User: The target is a DUF6916 domain-containing protein from Mesorhizobium.

Target sequence: MASVSDFEQGQTFTIEAGGRQIPLELSAVKPIAASPRPGGGFSLLFKGPRDIALPQATYLFTGESGSHEIFIVPVAADATGRLYEAVFN

Starting nanobody, numbered sequentially: EVQLQESGGGLVQAGGSLRLSCAASGRTSSIFIVGWFRQAPGKEREFVAEIDLGNGYTYYADSVKGRFTISRDNAKNTVYLQMNSLKPEDTAVYYCAAETIDNIGDYYWGQGTQVTVSS

Co-folded model of the target and the binder:
């Protein structure tokens, strides 16, 4: 089970999609109030490349110290990238 | 495969409006995002607007925010770009592009429609 301590703002993860290795940067880790999750709920905000859109799905996120299966939802974009949210609640 | 056809371009005076259409055909159920891009002579193609067909989320380049609106008609497999308060710097060939869930990172492109805004 993934824990908030597995994630630190600024970490870079890689996912594989469409035969590509796609970097995602963890830009925010936010606590979720009143969560039934042991240890508290949290959300993650990932920023990916501007030129590749990812559909809502579960991906294998591979980081420096391990891998996690994470469901993400596209939530925003700007000129520098696309934002995806994962919720652990 | 997916095919995209733009329409609705033309010549318009500054301050005017145009509505572009992007009609999709082929394997349209696999499309999850549609965007509009434009390319002025001597410039690189630049992003204008996009719509996520799954959740309806839209995003606009700063240069068009508040003036352009992207929308969709899923029954017709068509995405629209309403362009209001047009300026001469909006002059470009406008392209629609789509990405599909089975070809992430690869875009299907239309052939483009010319928009010319006279001062």
């Amino acid at each position: 089970m993934a824990s908030v301590s597995d994630f630190e703002q600024g970490q870079t993860f890689t996912i594989e999609a469409g035969g590509r290795q796609i970097p995602l940067e963890l830009s925010a880790v936010k606590p979720i109030a009143a969560s039934p999750r042991p240890g508290g709920g949290f959300s993650l905000l990932f920023k990916g490349p501007r030129d590749i859109a990812l559909p809502q799905a579960t991906y294998l996120f591979t980081g420096e110290s391990g891998s996690h299966e994470i469901f993400i939802v596209p939530v925003a974009a700007d000129a520098t990238g696309r934002l995806y949210e994962a919720v652990f609640n | 495969e997916v095919q995209l056809q733009e329409s609705g371009g033309g010549l318009v005076q500054a301050g005017g409006s145009l509505r572009l259409s992007c009609a999709a055909s082929g394997r349209t159920s696999s499309i999850f995002i549609v965007g509009w891009f434009r390319q002025a002579p001597g410039k690189e193609r630049e992003f204008v607007a996009e719509i996520d067909l799954g959740n309806g989320y839209t995003y606009y380049a700063d240069s068009v925010k508040g003036r352009f609106t992207i929308s969709r008609d899923n029954a017709k497999n068509t995405v629209y770009l309403q362009m209001n308060s047009l300026k001469p710097e909006d002059t470009a060939v406008y392209y629609c592009a789509a990405e599909t869930i089975d070809n992430i990172g690869d875009y299907y492109w239309g052939q483009g429609t010319q928009v010319t805004v006279s001062s």

All structures and binding outcomes here are computed predictions, not laboratory measurements.

The first mutant has F to W at position 32 and D to G at position 52. The binder's F32, in CDR1, rests on target A53, L54 and P55, while its D52, in CDR2, grazes P74. Is it likely to gain or lose affinity?

Reply: Likely to lose affinity, with no reliable pose predicted. The larger ring may crowd the target, or glycine may loosen CDR2, but the two effects can't be separated.

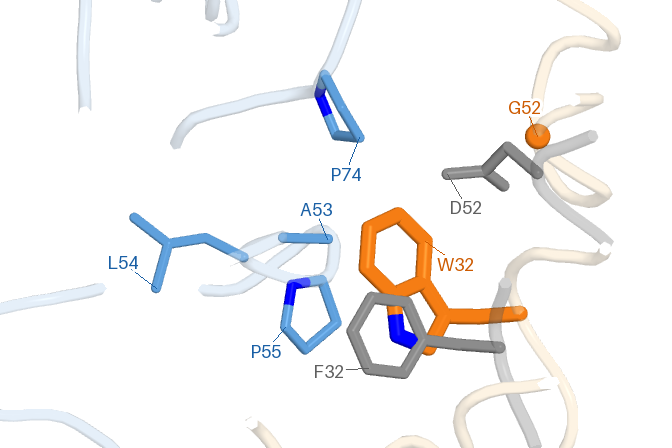
F to W at position 32 and D to G at position 52 near target A53, L54, P55 and P74, with old side chains gray, new ones orange and target residues blue. The close-ups each come from a single predicted structure, whose polar contacts are dashed; the text counts only contacts that most of the models share.

User: The backbone of the binder's G105, in CDR3, hydrogen-bonds to target R20. With G to T at position 105, would the binder hold on more firmly?

Reply: No, far less firmly, the prediction says. No convincing complex forms. The loop may need glycine's small size or backbone freedom here.

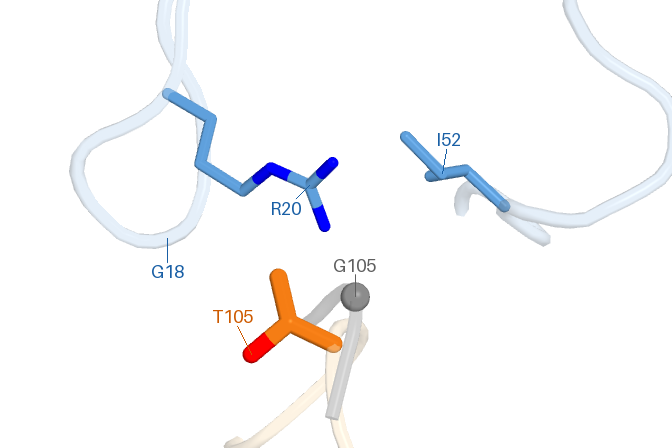
G to T at position 105, with target G18, R20 and I52.

User: The binder's I101, in CDR3, lies against target P55. True or false: I to E at position 101 would favor binding.

Reply: False; predicted binding is about the same. Glutamate also lies against P55, so its methylenes can probably stand in for isoleucine.

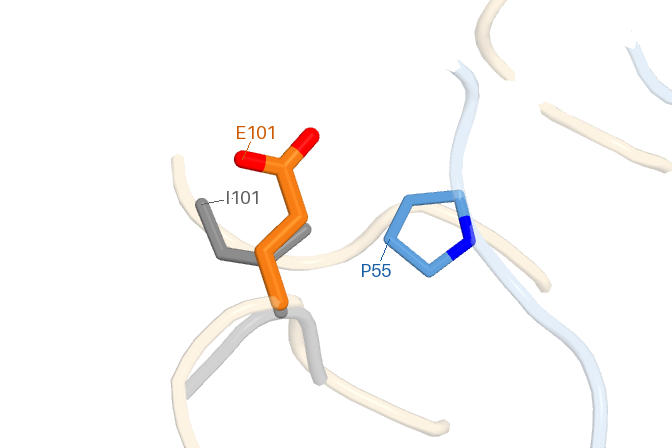
I to E at position 101, beside target P55.

User: The binder's Y107, in CDR3, touches target D51 and hydrogen-bonds to its backbone. Does Y to I at position 107 bind better or worse than the baseline?

Reply: Neither, it's predicted to be about the same. Isoleucine makes no lasting contact, which suggests tyrosine's contacts add little.

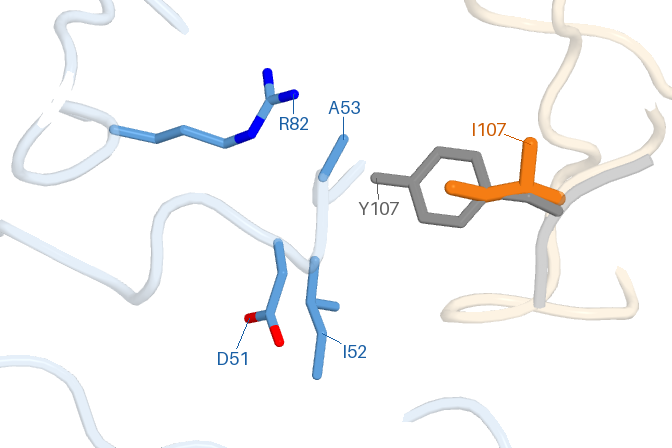
Y to I at position 107, with target D51, I52, A53 and R82.

User: The binder's neighboring D106 forms a salt bridge with target R20. Will the target be bound less tightly after D to E at position 106 plus Y to F at position 107?

Reply: Yes, less tightly in the model, and the pose becomes uncertain. Glutamate's extra length may misplace the charge, though the lost hydroxyl could also matter.

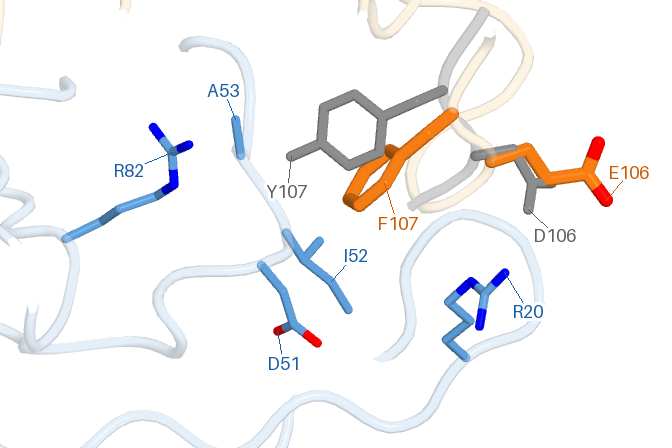
D to E at position 106 and Y to F at position 107, with target R20, D51 and R82.

User: In CDR2, the binder's Y57 sits on target V75, and its Y59 on R50, A77 and D78. Is Y to L at position 57 with Y to N at position 59 harmful or helpful?

Reply: Neither, by prediction, but the binder docks differently. L57 brushes target I32, V87 and N89, and N59 brushes A33. The tie therefore says little about what the original site tolerates, and the starting design remains the baseline.

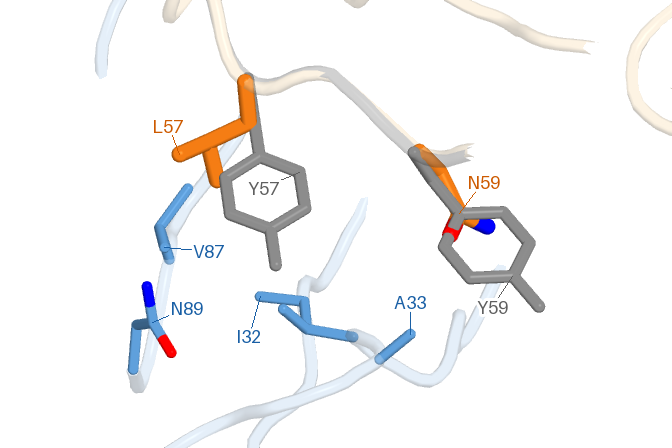
Y to L at position 57 and Y to N at position 59, with the old binder overlaid on the new pose near target I32, A33, V87 and N89.

User: The binder's I33, in CDR1, contacts target A53, while its G54, in CDR2, has no stable partner. Is affinity likely to rise or fall with I to L at position 33 and G to Y at position 54?

Reply: Likely to rise, and this mutant becomes the baseline. L33 only skims target A53 and R82, while Y54 settles against Q56. That added surface may help, but neither mutation is tested alone.

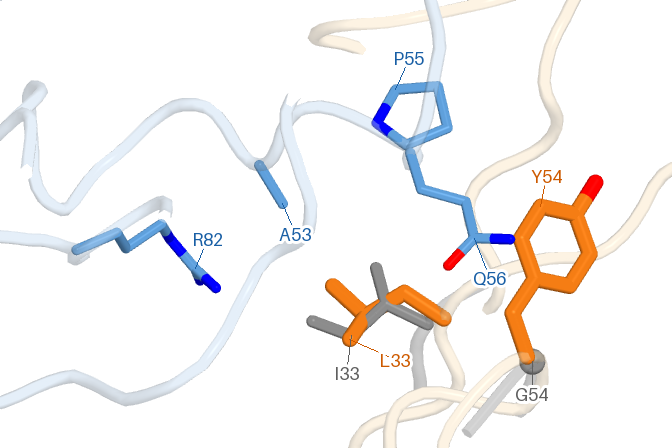
I to L at position 33 and G to Y at position 54, with target A53, P55, Q56 and R82.

User: The binder's D52 grazes target P74. Its Y59 covers R50, A77 and D78 and now hydrogen-bonds to the A79 backbone. Would D to N at position 52 with Y to T at position 59 give a firmer hold?

Reply: No, a far weaker one is predicted, with no dependable pose. Threonine probably can't span tyrosine's patch, and removing the charge at position 52 may also contribute.

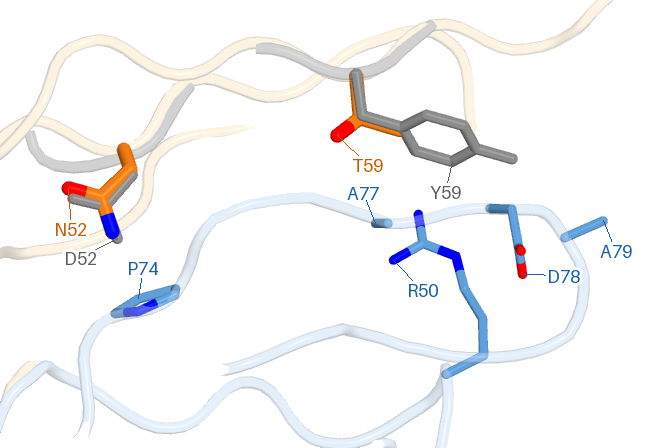
D to N at position 52 and Y to T at position 59, overlaid on the baseline pose near target R50, P74, A77, D78 and A79.

User: The binder's E50, in CDR2, forms salt bridges with target R50 and R82. True or false: E to G at position 50 would favor binding.

Reply: False; it is predicted to disfavor binding strongly. The model can't place the binder with confidence, probably because both arginines lose their shared counter-charge.

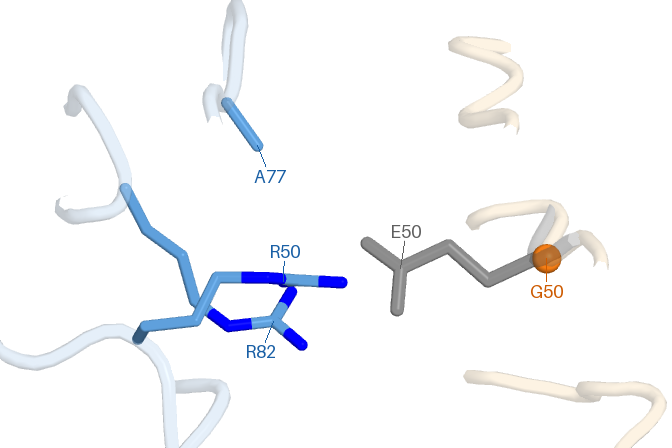
E to G at position 50, overlaid on the baseline pose near target R50, A77 and R82.

User: In this baseline, the binder's G105 lightly touches target R20 and I52. I'm deciding whether to order G to S at position 105. Does it bind better or worse?

Reply: Worse; predicted binding drops. Serine hydrogen-bonds to target R20, but the binder loses D106's salt bridge to R20 and I104's contact with A17. Together with the threonine result, this suggests that even a small side chain disturbs the loop.

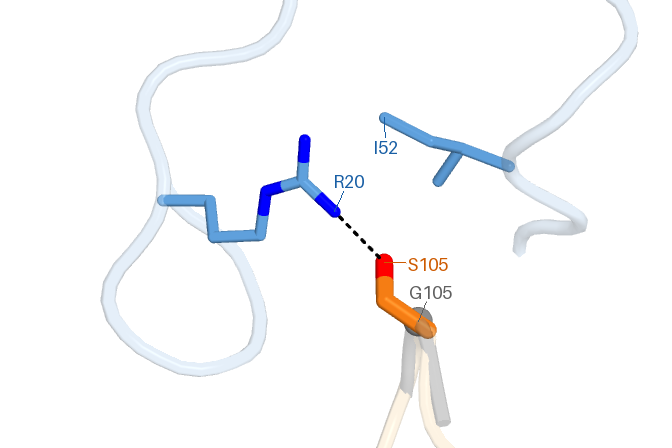
G to S at position 105, with target R20 and I52.

User: The binder's F32 rests on target A53, L54 and P55, and its I104, in CDR3, on A17 and P55. Will binding be less tight after F to Y at position 32 and I to P at position 104?

Reply: Yes, much less tight by prediction, and no credible pose emerges. Proline may distort CDR3, or the added hydroxyl may suit the nonpolar patch poorly.

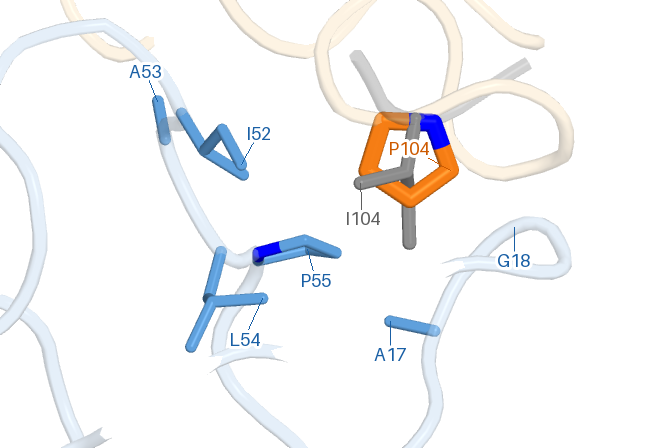
I to P at position 104, with target A17, G18 and I52 through P55.

User: The binder's Y57 now leans on target A76. Is Y to I at position 57 harmful or helpful?

Reply: Neither, apparently; predicted affinity holds. Isoleucine leans on target V75 instead, so a nonaromatic hydrophobe seems adequate along this strand. The baseline keeps tyrosine.

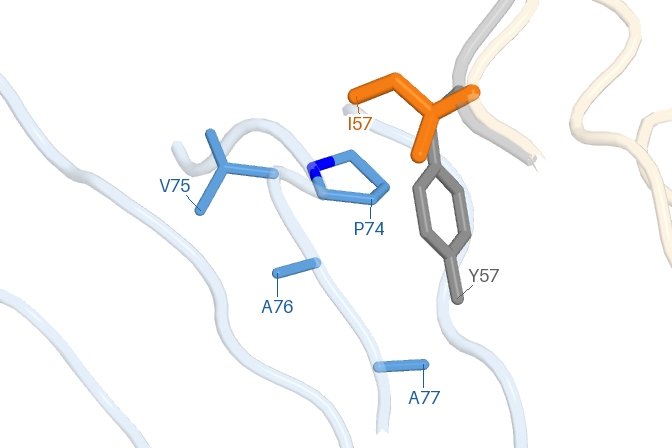
Y to I at position 57, with target P74 through A77.

User: The binder's Y54 lies against target Q56. Is Y to E at position 54 likely to gain or lose affinity?

Reply: Likely to gain a great deal, making this the new baseline. E54 lies along target P55 and Q56 and hydrogen-bonds to the Q56 backbone. The binder's N55 also gains a hydrogen bond to Q56 and contact with V73. The slimmer, polar side chain probably lets CDR2 seat more closely.

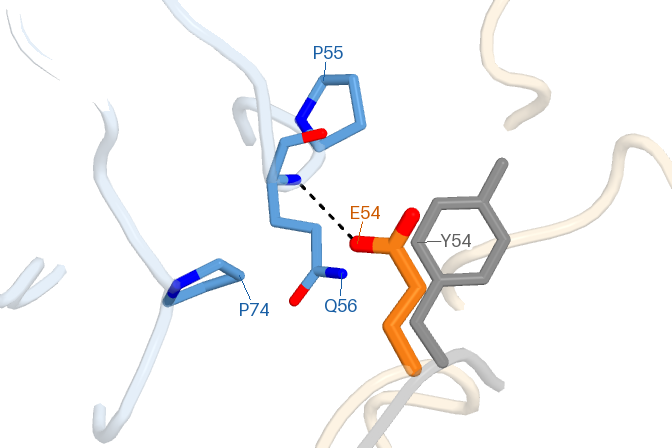
Y to E at position 54, with target P55, Q56 and P74.

User: The binder's E54 makes those contacts, and its D52 still grazes target P74. Would D to S at position 52 with E to Y at position 54 hold the target more firmly?

Reply: No, far less firmly in the prediction, which yields no trustworthy pose. Restoring tyrosine presumably gives back the previous gain. D52 may also help shape CDR2, but it is never changed alone.

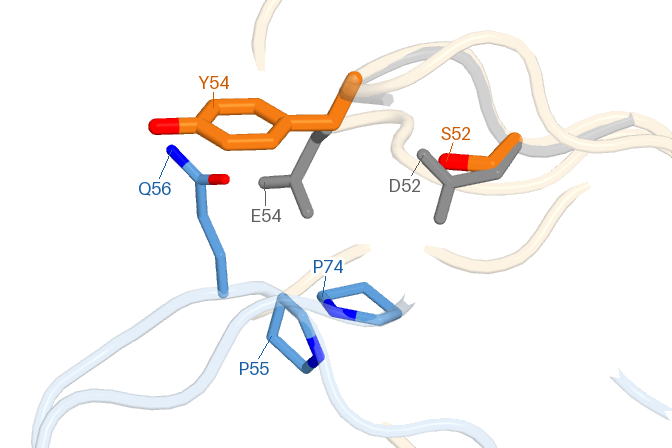
D to S at position 52 and E to Y at position 54, overlaid on the baseline pose near target P55, Q56 and P74.

User: The binder's Y107 now only brushes target R82. True or false: Y to H at position 107 would favor binding.

Reply: True, as predicted, and this becomes the baseline. Yet H107 has no consistent target contact, and the binder's D106 loses its salt bridge with R20. The contacts don't explain the gain.

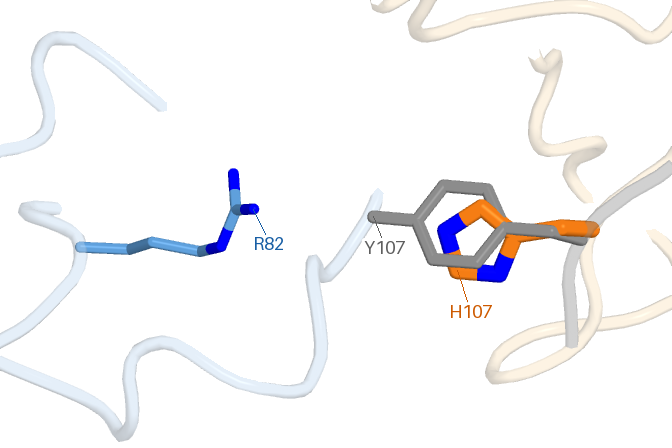
Y to H at position 107, near target R82.

User: The binder's Y59 still covers target R50, A77 and D78 and bonds to the A79 backbone. Does Y to H at position 59 bind better or worse?

Reply: Worse; modelled binding falls. H59 keeps target A77 and D78 and hydrogen-bonds to the A77 backbone, but lets go of R50 and A79. The binder's Y57 also bonds to the A77 backbone, and D106 regains R20. However, N55 loses target Q56 and V73, and Y57 loses P74. The shorter side chain seems to shift CDR2.

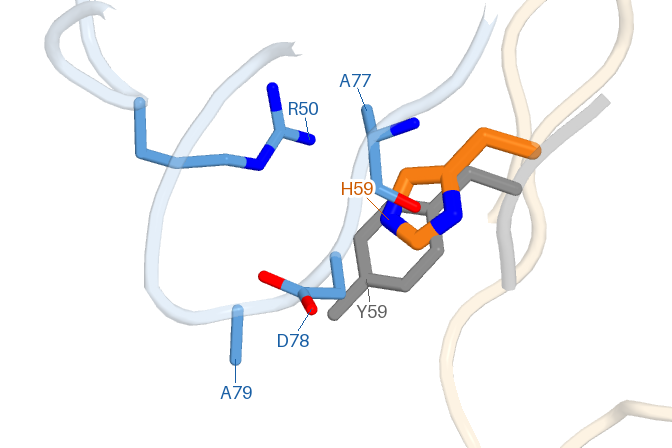
Y to H at position 59, with target R50, A77, D78 and A79.

User: The binder's N55 hydrogen-bonds to target Q56 and touches V73. Will the target be bound less tightly after N to L at position 55?

Reply: Yes, less tightly, the model predicts. Leucine keeps the V73 contact, but its side chain can't hydrogen-bond to Q56, which is the likely cost.

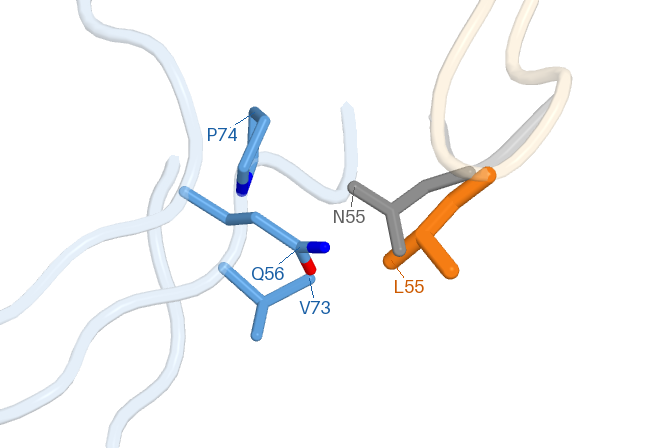
N to L at position 55, with target Q56, V73 and P74.

User: Which design is best overall, and what does this target want?

Reply: The best has I to L at position 33, G to E at position 54 and Y to H at position 107. It is predicted to bind far better than the start, with a confidently modelled interface.

Final sequence: EVQLQESGGGLVQAGGSLRLSCAASGRTSSIFLVGWFRQAPGKEREFVAEIDLENGYTYYADSVKGRFTISRDNAKNTVYLQMNSLKPEDTAVYYCAAETIDNIGDHYWGQGTQVTVSS

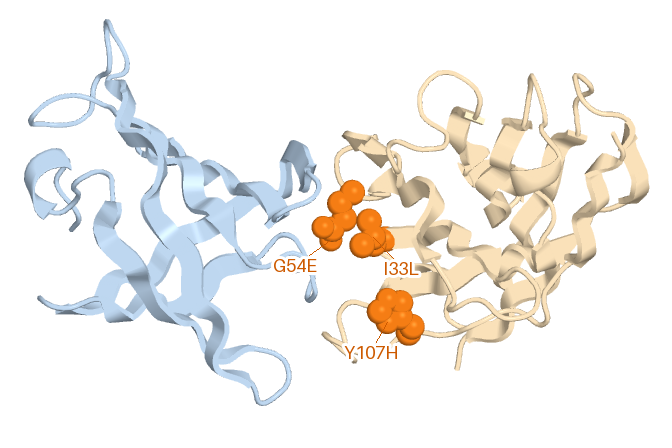
The final complex, with the target pale blue, the binder pale orange and the changed side chains as orange spheres.

The predictions favor an interface built around CDR2. It has an acid at position 50 between target R50 and R82, glutamate at 54 and asparagine at 55 to hydrogen-bond with Q56, and tyrosine at 59 reaching from R50 to A79. Position 57 lies along the target's P74 to A77 strand, where tyrosine and isoleucine fared alike.

The binder's F32 and I104 supply nonpolar packing around target P55, though neither is tested alone. Position 101 accepts isoleucine or glutamate, and histidine is favored at 107 without a clear reason.

The predictions argue against glycine at binder position 50, a shorter side chain at 59 in this pose, leucine at 55, and serine or threonine in place of G105. D52 is also safer kept, since every mutant that replaces it fares worse, although always alongside another mutation.